Designing an antibody against a Bacteroidota regulator of ribonuclease activity B domain

A phenylalanine sits on a helix of the target, a large nonpolar ring among acidic neighbours. The target is a regulator of ribonuclease activity B domain-containing protein from Bacteroidota, and the binder is an antibody Fv. Every structure and outcome here is a computed prediction, with no measurement behind it.

Target sequence: MQTDLTQLKSIFIKMNEDGFDTKSSLKWSFYFIDTRKDKLELLFRELKDYNYVIEKFDFNKDDEWVLQVSKIDSLTPEKLHKRNIAFNELADFYDAKLYDGWDVEKL

Starting design: VH: EVQLVQSGAEVKKPGASVKVSCKASGYTRGFNRMHWVRQAPGQGLEWIGYIYPNKGRPTYRRKFQGRVTMTADTSTSTVYMELSSLRSEDTAVYYCARATWDLDKDETLTYWGQGTLVTVSS VL: DVQVTQSPSSLSASVGDRVTITCRSSQSVYDDSYLNSLSWYLHKPGKAPQLLIYETSNRASGVPDRFSGSGSGTDFTLTISSLQPEDFATYYCQQNRNHRWTFGQGTKVEIK

The predicted pose of the binder on its target:
């Protein structure tokens, strides 16, 4: 996933304008993709120690496994940028196809 | 607790190579880096590079590119740093250091080996 | 590489003194790739370095309250509010912007 701190800062400004309180705890989700389930299972084993939980882990119509993990967290654009970089490295380390991105929802 | 135990002191001549080992004990994660840092006499700390031990994939500081090789043996939980074409300015104490990785925070060098003195003299 | 420069290179102080060490980065550590990547280490001869402060102002586990860090942009400060006998050591700032670890040249704190 490409990650750009300036773009993230703009996204957070817009989120606050749209009624998200980005300073509060929110539910943040992160998505990993591979054609093999076992690679994503190994990847999740790493994340388990950081209090991530599986939200969804399904085989999609494009013949790919999608692992959605989540954590209740309070992120800034800077912290999210760093996490995106770390998750790209994590995907590469476990030979997963890609880290596909993130979303967020109110609690 | 992670403990890092390094190989003993070495005396080398200019132009030779040295290979320093660092064995990790205790709990270690698969996605972590082992760093190498040195201190020459009367000088500060100098970062050399890191390796992912479970992947054997290194990253070197540009100054050392072409002279340093880092490898790992996962069966013994040991990483190695080899420095070639030694010069007198390579005389230093060499440390391995293991980072504590936290997704929200910068990587920090939390666990350090005891250091290995490498002396390069003619 | 981002360079970091410490000031002073050495200082003499007595037990109980307030000590201030500064670190200046050649580039802002708030760049798009990294943020607040400045750490402080203590190093005594014959021992391995010890982490004191990470991310500018956070004390590492077991580090006493007399150690504090502050700063932003290119200018950072380590403060020891009341120097203790065990605090006579060399102090290093360190940044890890773009996965490159750079240490300052060190500040030696000596007994007066």
């Amino acid at each position: 996933m490409q990650t750009d701190l300036t773009q993230l800062k703009s996204i957070f400004i817009k989120m606050n304008e749209d009624g998200f309180d980005t300073k509060s705890s929110l539910k943040w989700s992160f998505y990993f993709i591979d054609t093999r389930k076992d690679k994503l299972e190994l990847l999740f084993r790493e994340l388990k120690d950081y209090n991530y939980v599986i939200e969804k882990f399904d085989f999609n119509k494009d013949d790919e496994w999608v692992l959605q993990v989540s954590k209740i967290d309070s992120l800034t654009p800077e912290k999210l940028h760093k996490r995106n970089i770390a998750f790209n490295e994590l995907a590469d380390f476990y030979d997963a196809k890609l880290y596909d991105g993130w979303d967020v929802e109110k609690l | 607790e992670v403990q890092l135990v390094q190989s003993g002191a070495e005396v080398k001549k200019p132009g030779a190579s040295v290979k320093v080992s660092c064995k990790a004990s205790g709990y270690t994660r698969g996605f972590n880096r082992m760093h190498w840092v040195r201190q020459a006499p009367g000088q500060g700390l100098e970062w050399i590079g890191y390796i992912y031990p479970n992947k054997g994939r290194p990253t070197y500081r540009r100054k050392f590119q072409g002279r340093v090789t880092m490898t790992a043996d996962t069966s013994t939980s040991t990483v190695y740093m080899e420095l070639s074409s030694l010069r007198s300015e390579d005389t230093a104490v060499y440390y391995c250091a293991r980072a504590t990785w936290d997704l929200d925070k910068d990587e920090t060098l939390t666990y350090w080996g005891q250091g290995t003195l490498v002396t390069v003299s003619s | 590489d981002v360079q970091v420069t410490q000031s002073p290179s050495s200082l003499s102080a007595s037990v109980g003194d307030r000590v201030t060490i500064t670190c200046r980065s050649s580039q802002s550590v708030y760049d798009d790739s990294y943020l607040n990547s400045l750490s402080w280490y203590l190093h005594k001869p014959g021992k391995a370095p010890q982490l004191l402060i990470y991310e500018t102002s956070n004390r590492a586990s077991g580090v006493p309250d007399r150690f504090s860090g502050s700063g932003s942009g290119t200018d950072f400060t380590l403060t020891i509010s009341s120097l203790q006998p065990e605090d006579f050591a060399t102090y290093y700032c360190q940044q890890n912007r773009n996965h490159r670890w750079t240490f300052g040249q060190g500040t030696k704190v000596e007994i007066k």

Binder residues carry HC or LC, for heavy or light chain, and unprefixed residues belong to the target. Numbering runs sequentially along each chain. The baseline is the best design so far.

That phenylalanine is F93, and at the start HC F31, HC Y52 and HC K55 gather around it. The third heavy-chain loop lays HC W101 against A86 and HC L103 against Y50, Y52 and F87, while its aspartates pair with K82 and R83. The first light-chain loop reaches toward the target's N terminus.

Were the binder to take on HC Y52A, HC R57H and LC D32Y, the predicted result would be a large loss of binding. In the baseline, HC Y52 rests on F93, HC R57 forms a salt bridge with D92, and LC D32 touches L5 near the like-charged D4. The variant has no reliable pose, so the loss cannot be traced to any one edit.

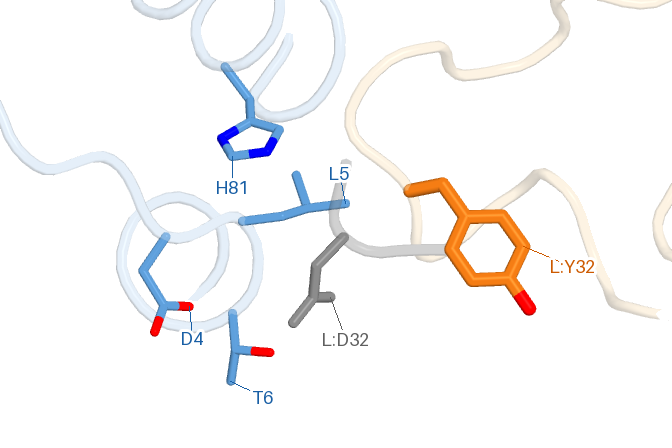
LC D32Y is laid onto the earlier pose near D4, L5, T6 and H81, with the old side chain gray, the new one orange and target residues blue. The close-ups each come from a single predicted structure, whose polar contacts are dashed; some don't hold up in repeat predictions, and the text doesn't count them.

Built from the same baseline, the HC Y52R design is modelled as a much weaker binder. It cannot be placed on the target with confidence. The edit swaps a ring lying against F93 for a flexible, charged chain, which suggests that this spot prefers a nonpolar surface despite the acids nearby.

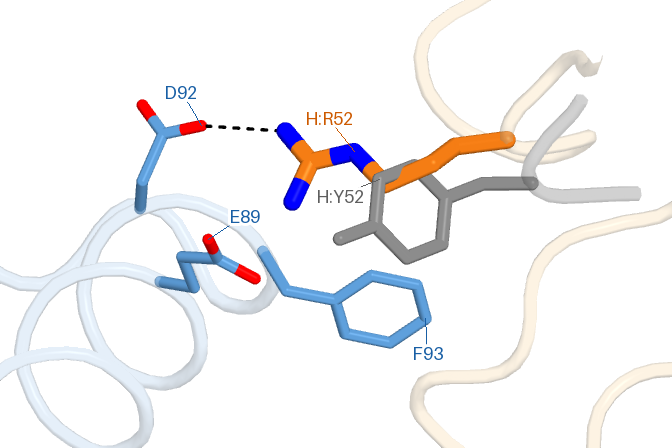
HC Y52R is shown with target E89, D92 and F93.

Next comes HC F31P, and predicted affinity improves. The phenylalanine, in the first heavy-chain loop, touches E46, E89, L90 and F93 and makes a backbone hydrogen bond to E46. Proline keeps only the nonpolar partners, L90 and F93, while HC W101 gains contact with L90 and HC L103 with R83. A compact, rigid residue may steady its loop and let the neighbouring loop settle. This design becomes the baseline.

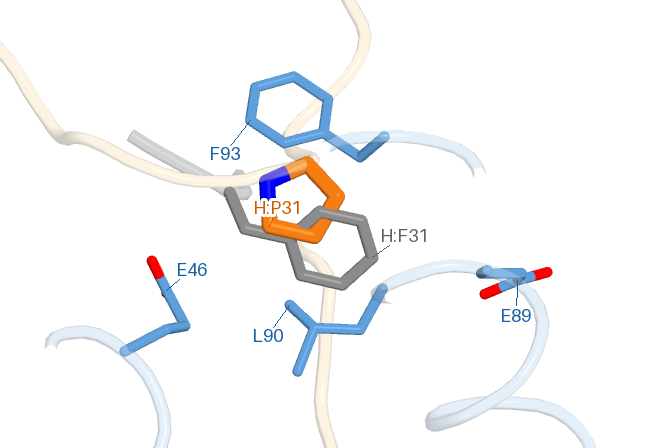
HC F31P is shown with target E46, E89, L90 and F93.

Versus that baseline, the design with HC Y52I and HC W101F is predicted to be the stronger binder. HC I52 keeps a nonpolar surface against F93, so a ring is not required there. HC F101 still covers A86 and L90, trading packing on E46 and Y50 for packing on E89 and a backbone hydrogen bond to Y50. The gain comes even though HC K55 and HC R57 lose hydrogen bonds to the target backbone. Either edit could be responsible, and both carry forward.

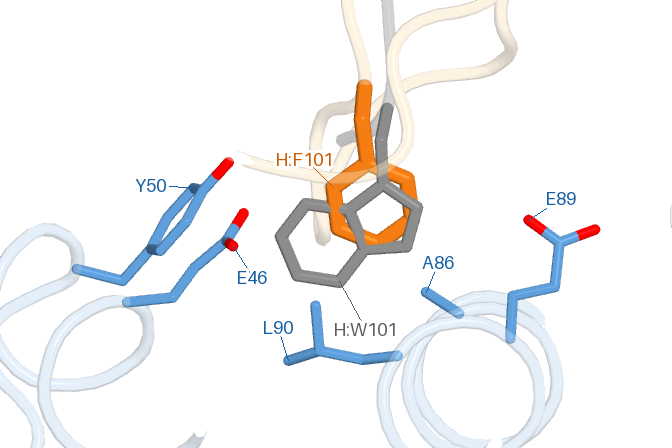
HC W101F is shown with target E46, Y50, A86, E89 and L90.

Adding HC N54G, HC T110D and LC W101F would bring an expected improvement in binding. Glycine gives up the contact HC N54 has with F93, and the other two positions make no steady target contact before or after. Elsewhere, HC L103 gains a backbone hydrogen bond to Y50 and HC R57 loses its salt bridge to D92. These contacts do not clearly explain the gain. All three edits join the baseline.

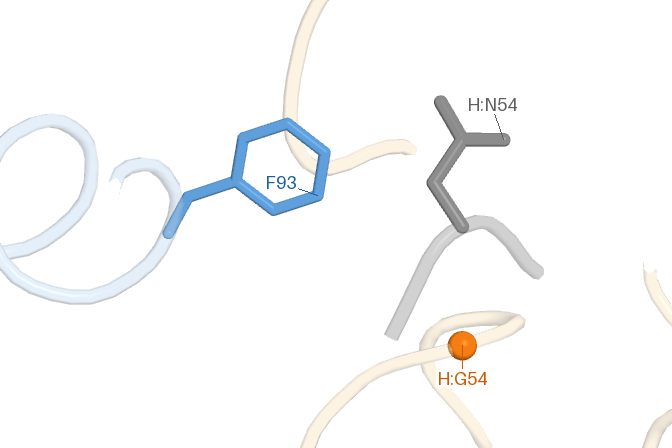
HC N54G is shown beside target F93.

The HC L103Y design, built on this baseline, is computed to bind much more weakly. Leucine fits against Y50, F87 and L90. Tyrosine reaches L47 and A86 but loses L90 and its backbone bond to Y50. HC F101 also leaves L90, and HC G30 loses its backbone bond to E46. The larger, hydroxyl-bearing ring seems to unsettle the packing around it.

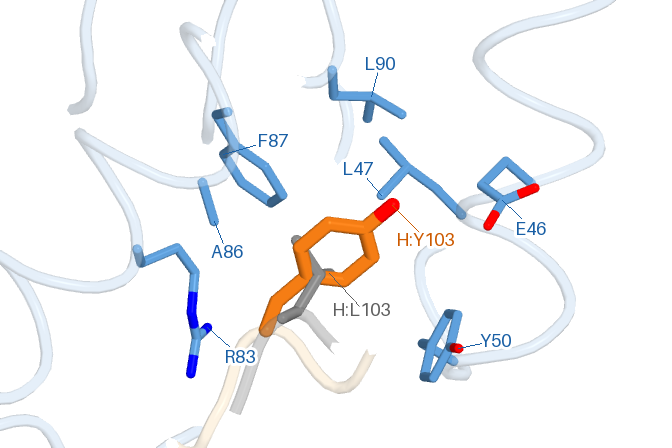
HC L103Y is shown among target L47, Y50, A86, F87 and L90.

With HC D104S, LC D31T and LC Y34W, predicted affinity worsens sharply. Neutral serine cannot keep the salt bridge from HC D104 to R83. Neither new light-chain residue holds a steady contact, whereas LC Y34 at least grazes H81 and I85. Hydrogen bonds from LC D32 to H81 and LC H99 to E89 also go. The lost charge pair is a plausible cause, though it is not tested alone.

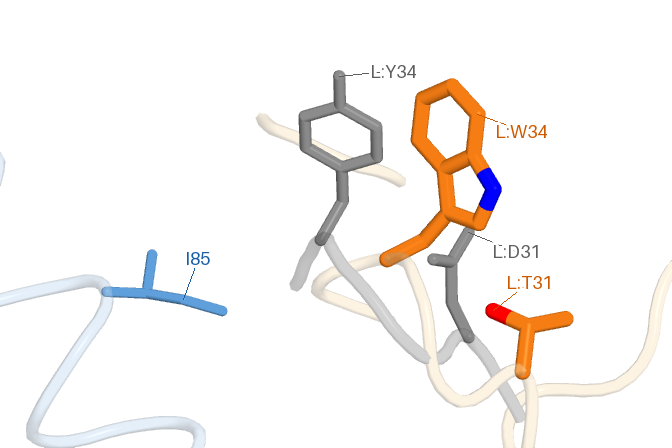
LC Y34W and LC D31T are shown with target I85.

Against the baseline, the design with HC R29K and HC L103F is predicted to be the weaker binder. Lysine preserves the salt bridge to D49 but lacks arginine's packing against R45 and E46. HC F103 keeps leucine's nonpolar partners and adds L47, yet loses the backbone bond to Y50, and HC P31 comes off L90. Even conservative edits can alter the fit, although their shares in this loss cannot be separated.

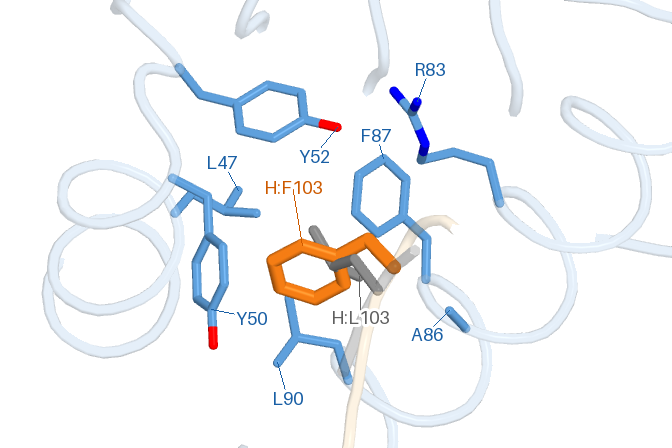
HC L103F is shown among target L47, Y50, F87 and L90.

Were the binder to take on LC S33E, the modelled result would be essentially no change in binding. Serine and glutamate both just brush T3, H81 and I85. The new charge finds no firm partner and probably stays mostly in water. The baseline keeps its serine.

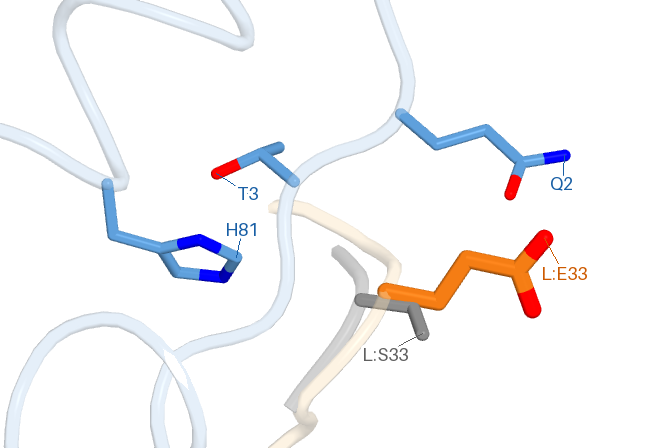
LC S33E is shown near target Q2, T3 and H81.

The design combining HC D102V, HC D104P and LC H99N is computed to be a far weaker binder. In the baseline, HC D102 only skims Y50, but HC D104 pairs with R83 and LC H99 hydrogen-bonds to E89. No trustworthy pose emerges, so the new contacts are unknown. Removing HC D104 again accompanies a large loss, again alongside other edits.

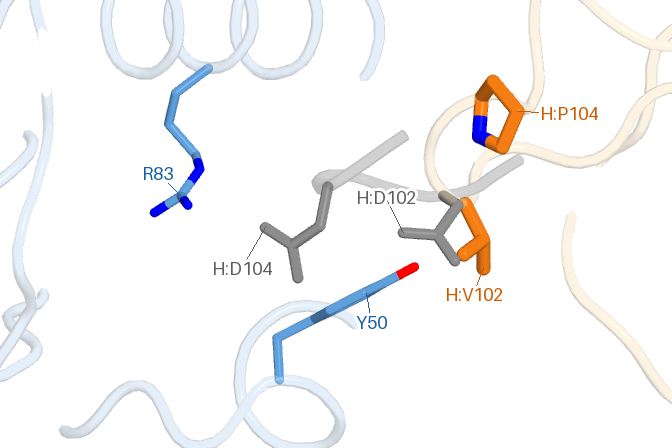
HC D102V and HC D104P are laid onto the earlier pose beside target Y50 and R83.

Next are HC R29F and LC L35P, and predicted affinity falls steeply. Phenylalanine makes no lasting contact where arginine pairs with D49 and lies along R45 and E46. On the light chain, proline retains leucine's contact with I85 but not K82. The backbone bond from HC G30 to E46 also disappears. Both loops appear to lose some hold, and either could drive the result.

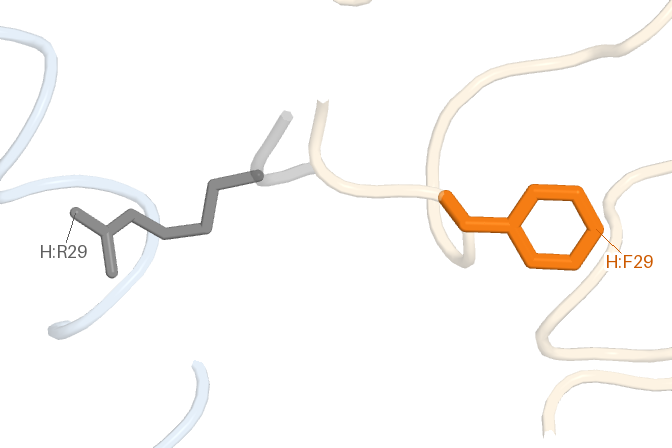
HC R29F is shown with the old binder laid onto the new pose and no target residue close enough to draw.

Versus the baseline, the design with HC G30I and HC F101D is expected to bind far more weakly. Its pose is too uncertain to read. Aspartate would put a charge where HC F101 covers nonpolar A86 and L90, close to acidic E89. Isoleucine adds branched bulk where the HC G30 backbone bonds to E46. Either could plausibly be costly.

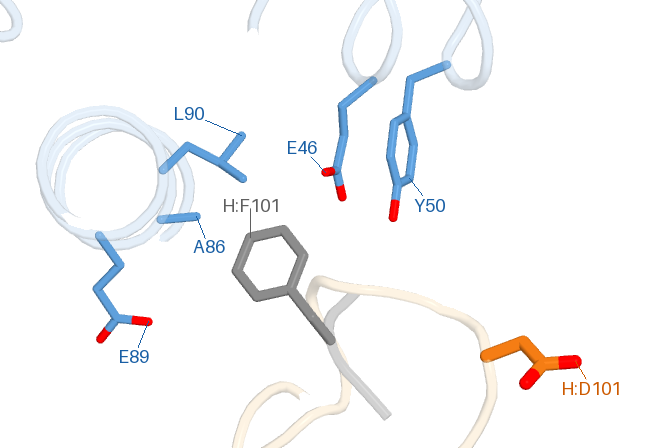
HC F101D is laid onto the earlier pose among target E46, Y50, A86, E89 and L90.

Taking on HC R29L alone would bring a large predicted loss of binding. Leucine keeps none of arginine's contacts with R45, E46 and D49, and the backbone bonds from HC G30 to E46 and HC L103 to Y50 vanish too. This single edit shows that the position matters. Lysine keeps the D49 bridge in a design that suffers less, while leucine and phenylalanine lose it, so a long, positive side chain seems to be what counts.

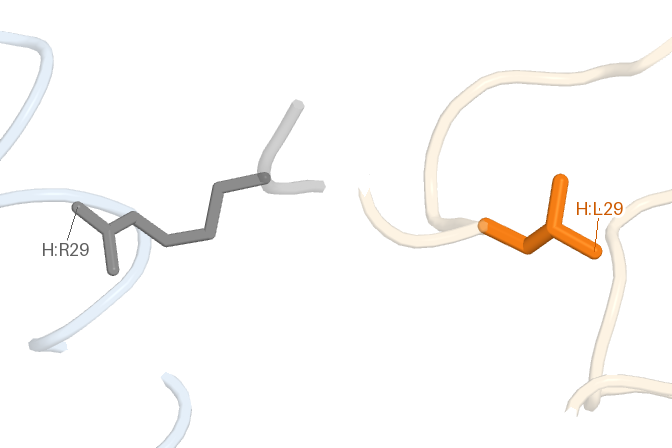
HC R29L is shown with the old binder laid onto the new pose and no target residue within drawing range.

The LC D32L design is modelled as a weaker binder than the baseline. Aspartate sits near the like-charged D4, but it also hydrogen-bonds to T6 and, through its backbone, to L5 and H81. Leucine removes the repulsion and touches L5, E78 and K82, yet keeps only the H81 bond, and LC E55 loses its salt bridge to K82. The polar network is apparently worth more than relief from a nearby charge.

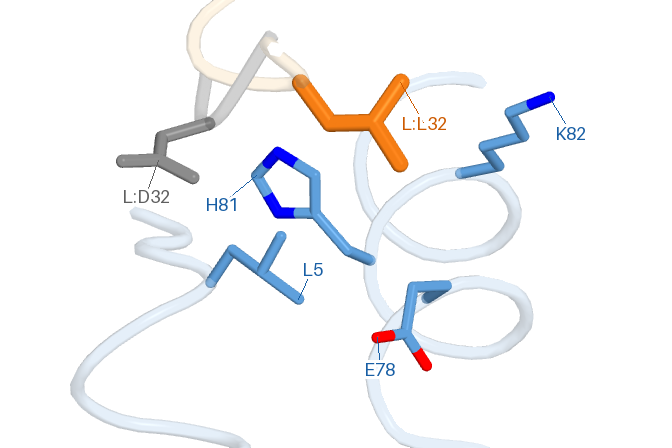
LC D32L is shown with target L5, E78, H81 and K82, the old binder laid onto the new pose.

With HC P31F, HC G54N and HC D106P, computed affinity worsens greatly. The first two edits restore starting residues, both touching F93, but HC F31 lacks proline's contact with L90. HC P106 loses the aspartate's packing and salt bridge with K82, and the backbone bonds to E46 and Y50 go as well. Undoing a helpful proline and breaking a charge pair may both contribute.

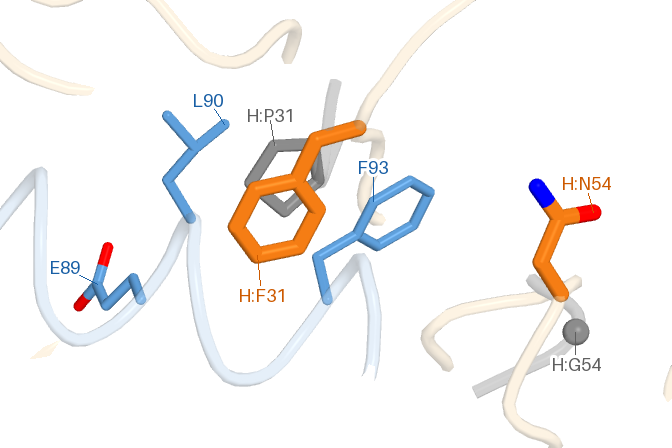
HC P31F and HC G54N are shown with target E89, L90 and F93.

Compared with the baseline, the design with HC P31F and HC F101W is predicted to be the weaker binder. HC F31 trades L90 for E46, while tryptophan adds contact with Y50 and a hydrogen bond to E89. However, HC R29 switches its salt bridge from D49 to E46, and HC G30 and HC L103 lose their backbone bonds. The bulkier pair seems to gain contacts at its neighbours' expense.

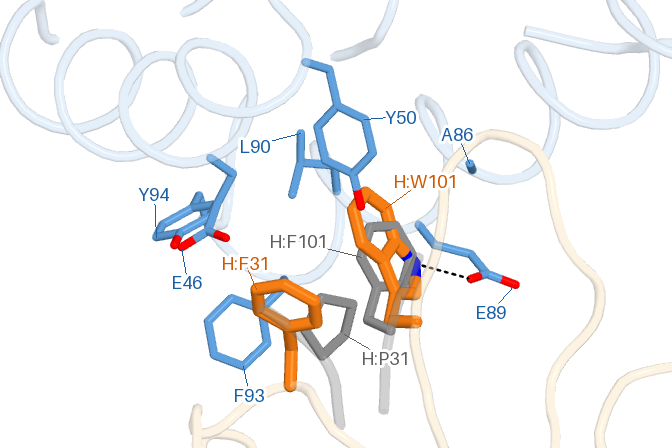
HC F101W and HC P31F are shown among target E46, Y50, A86, E89, L90 and F93.

Were the binder to take on HC G30F, the expected result would be a large loss of binding. The new ring lies against E46, E89, L90 and F93, but glycine's backbone bond to E46 is gone. HC P31 loses both L90 and F93, and HC F101 loses L90. The ring appears to displace residues that already cover this surface well.

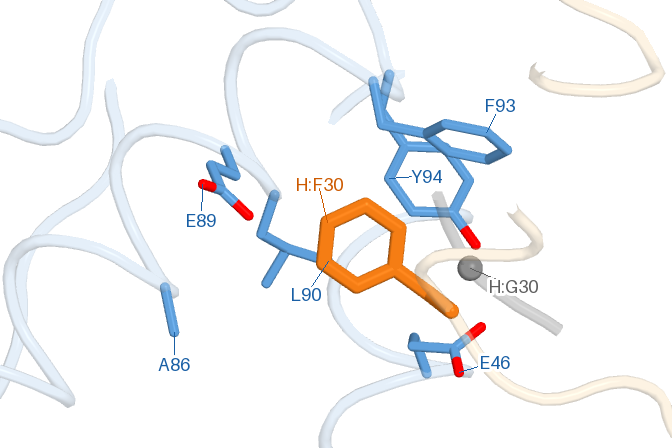
HC G30F is shown among target E46, E89, L90 and F93.

The best design overall carries HC F31P, HC Y52I, HC N54G, HC W101F, HC T110D and LC W101F. It is predicted to bind far better than the start, and its interface is modelled with confidence.

Final design: VH: EVQLVQSGAEVKKPGASVKVSCKASGYTRGPNRMHWVRQAPGQGLEWIGYIIPGKGRPTYRRKFQGRVTMTADTSTSTVYMELSSLRSEDTAVYYCARATFDLDKDETLDYWGQGTLVTVSS VL: DVQVTQSPSSLSASVGDRVTITCRSSQSVYDDSYLNSLSWYLHKPGKAPQLLIYETSNRASGVPDRFSGSGSGTDFTLTISSLQPEDFATYYCQQNRNHRFTFGQGTKVEIK

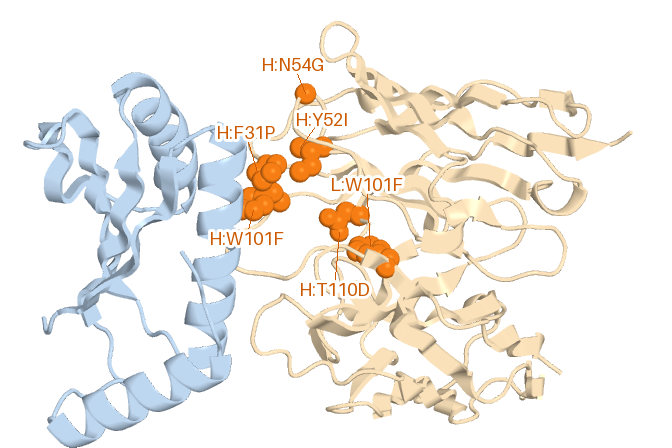
The whole final complex is shown with the target pale blue, the binder pale orange and side chains that differ from the start as orange spheres.

The predictions favor a binder that covers the patch formed by Y50, A86, F87, L90 and F93 with nonpolar side chains of modest size: HC P31, HC I52, HC F101 and HC L103. They also favor glycine at HC 30, whose backbone bonds to E46. Of the retained edits, only HC F31P shows its benefit in isolation.

Around that patch, they favor matched polar partners. Single edits support HC R29 facing D49 and LC D32 bonding to L5 and T6. The cases for HC D104 with R83, HC D106 with K82 and LC H99 with E89 rest on combined edits. Salt bridges from HC R33 to E89, HC K55 to D95 and LC E55 to K82 are present but not directly tested, and LC 33, at the rim, tolerates glutamate.

The things to avoid are aromatic bulk at HC 30, HC 31 and HC 103, nonpolar replacements at HC 29 and LC 32, arginine at HC 52 and probably an acid at HC 101. On this target, predicted binding is best when each side chain fits its place and leaves its neighbours' packing and backbone hydrogen bonds intact.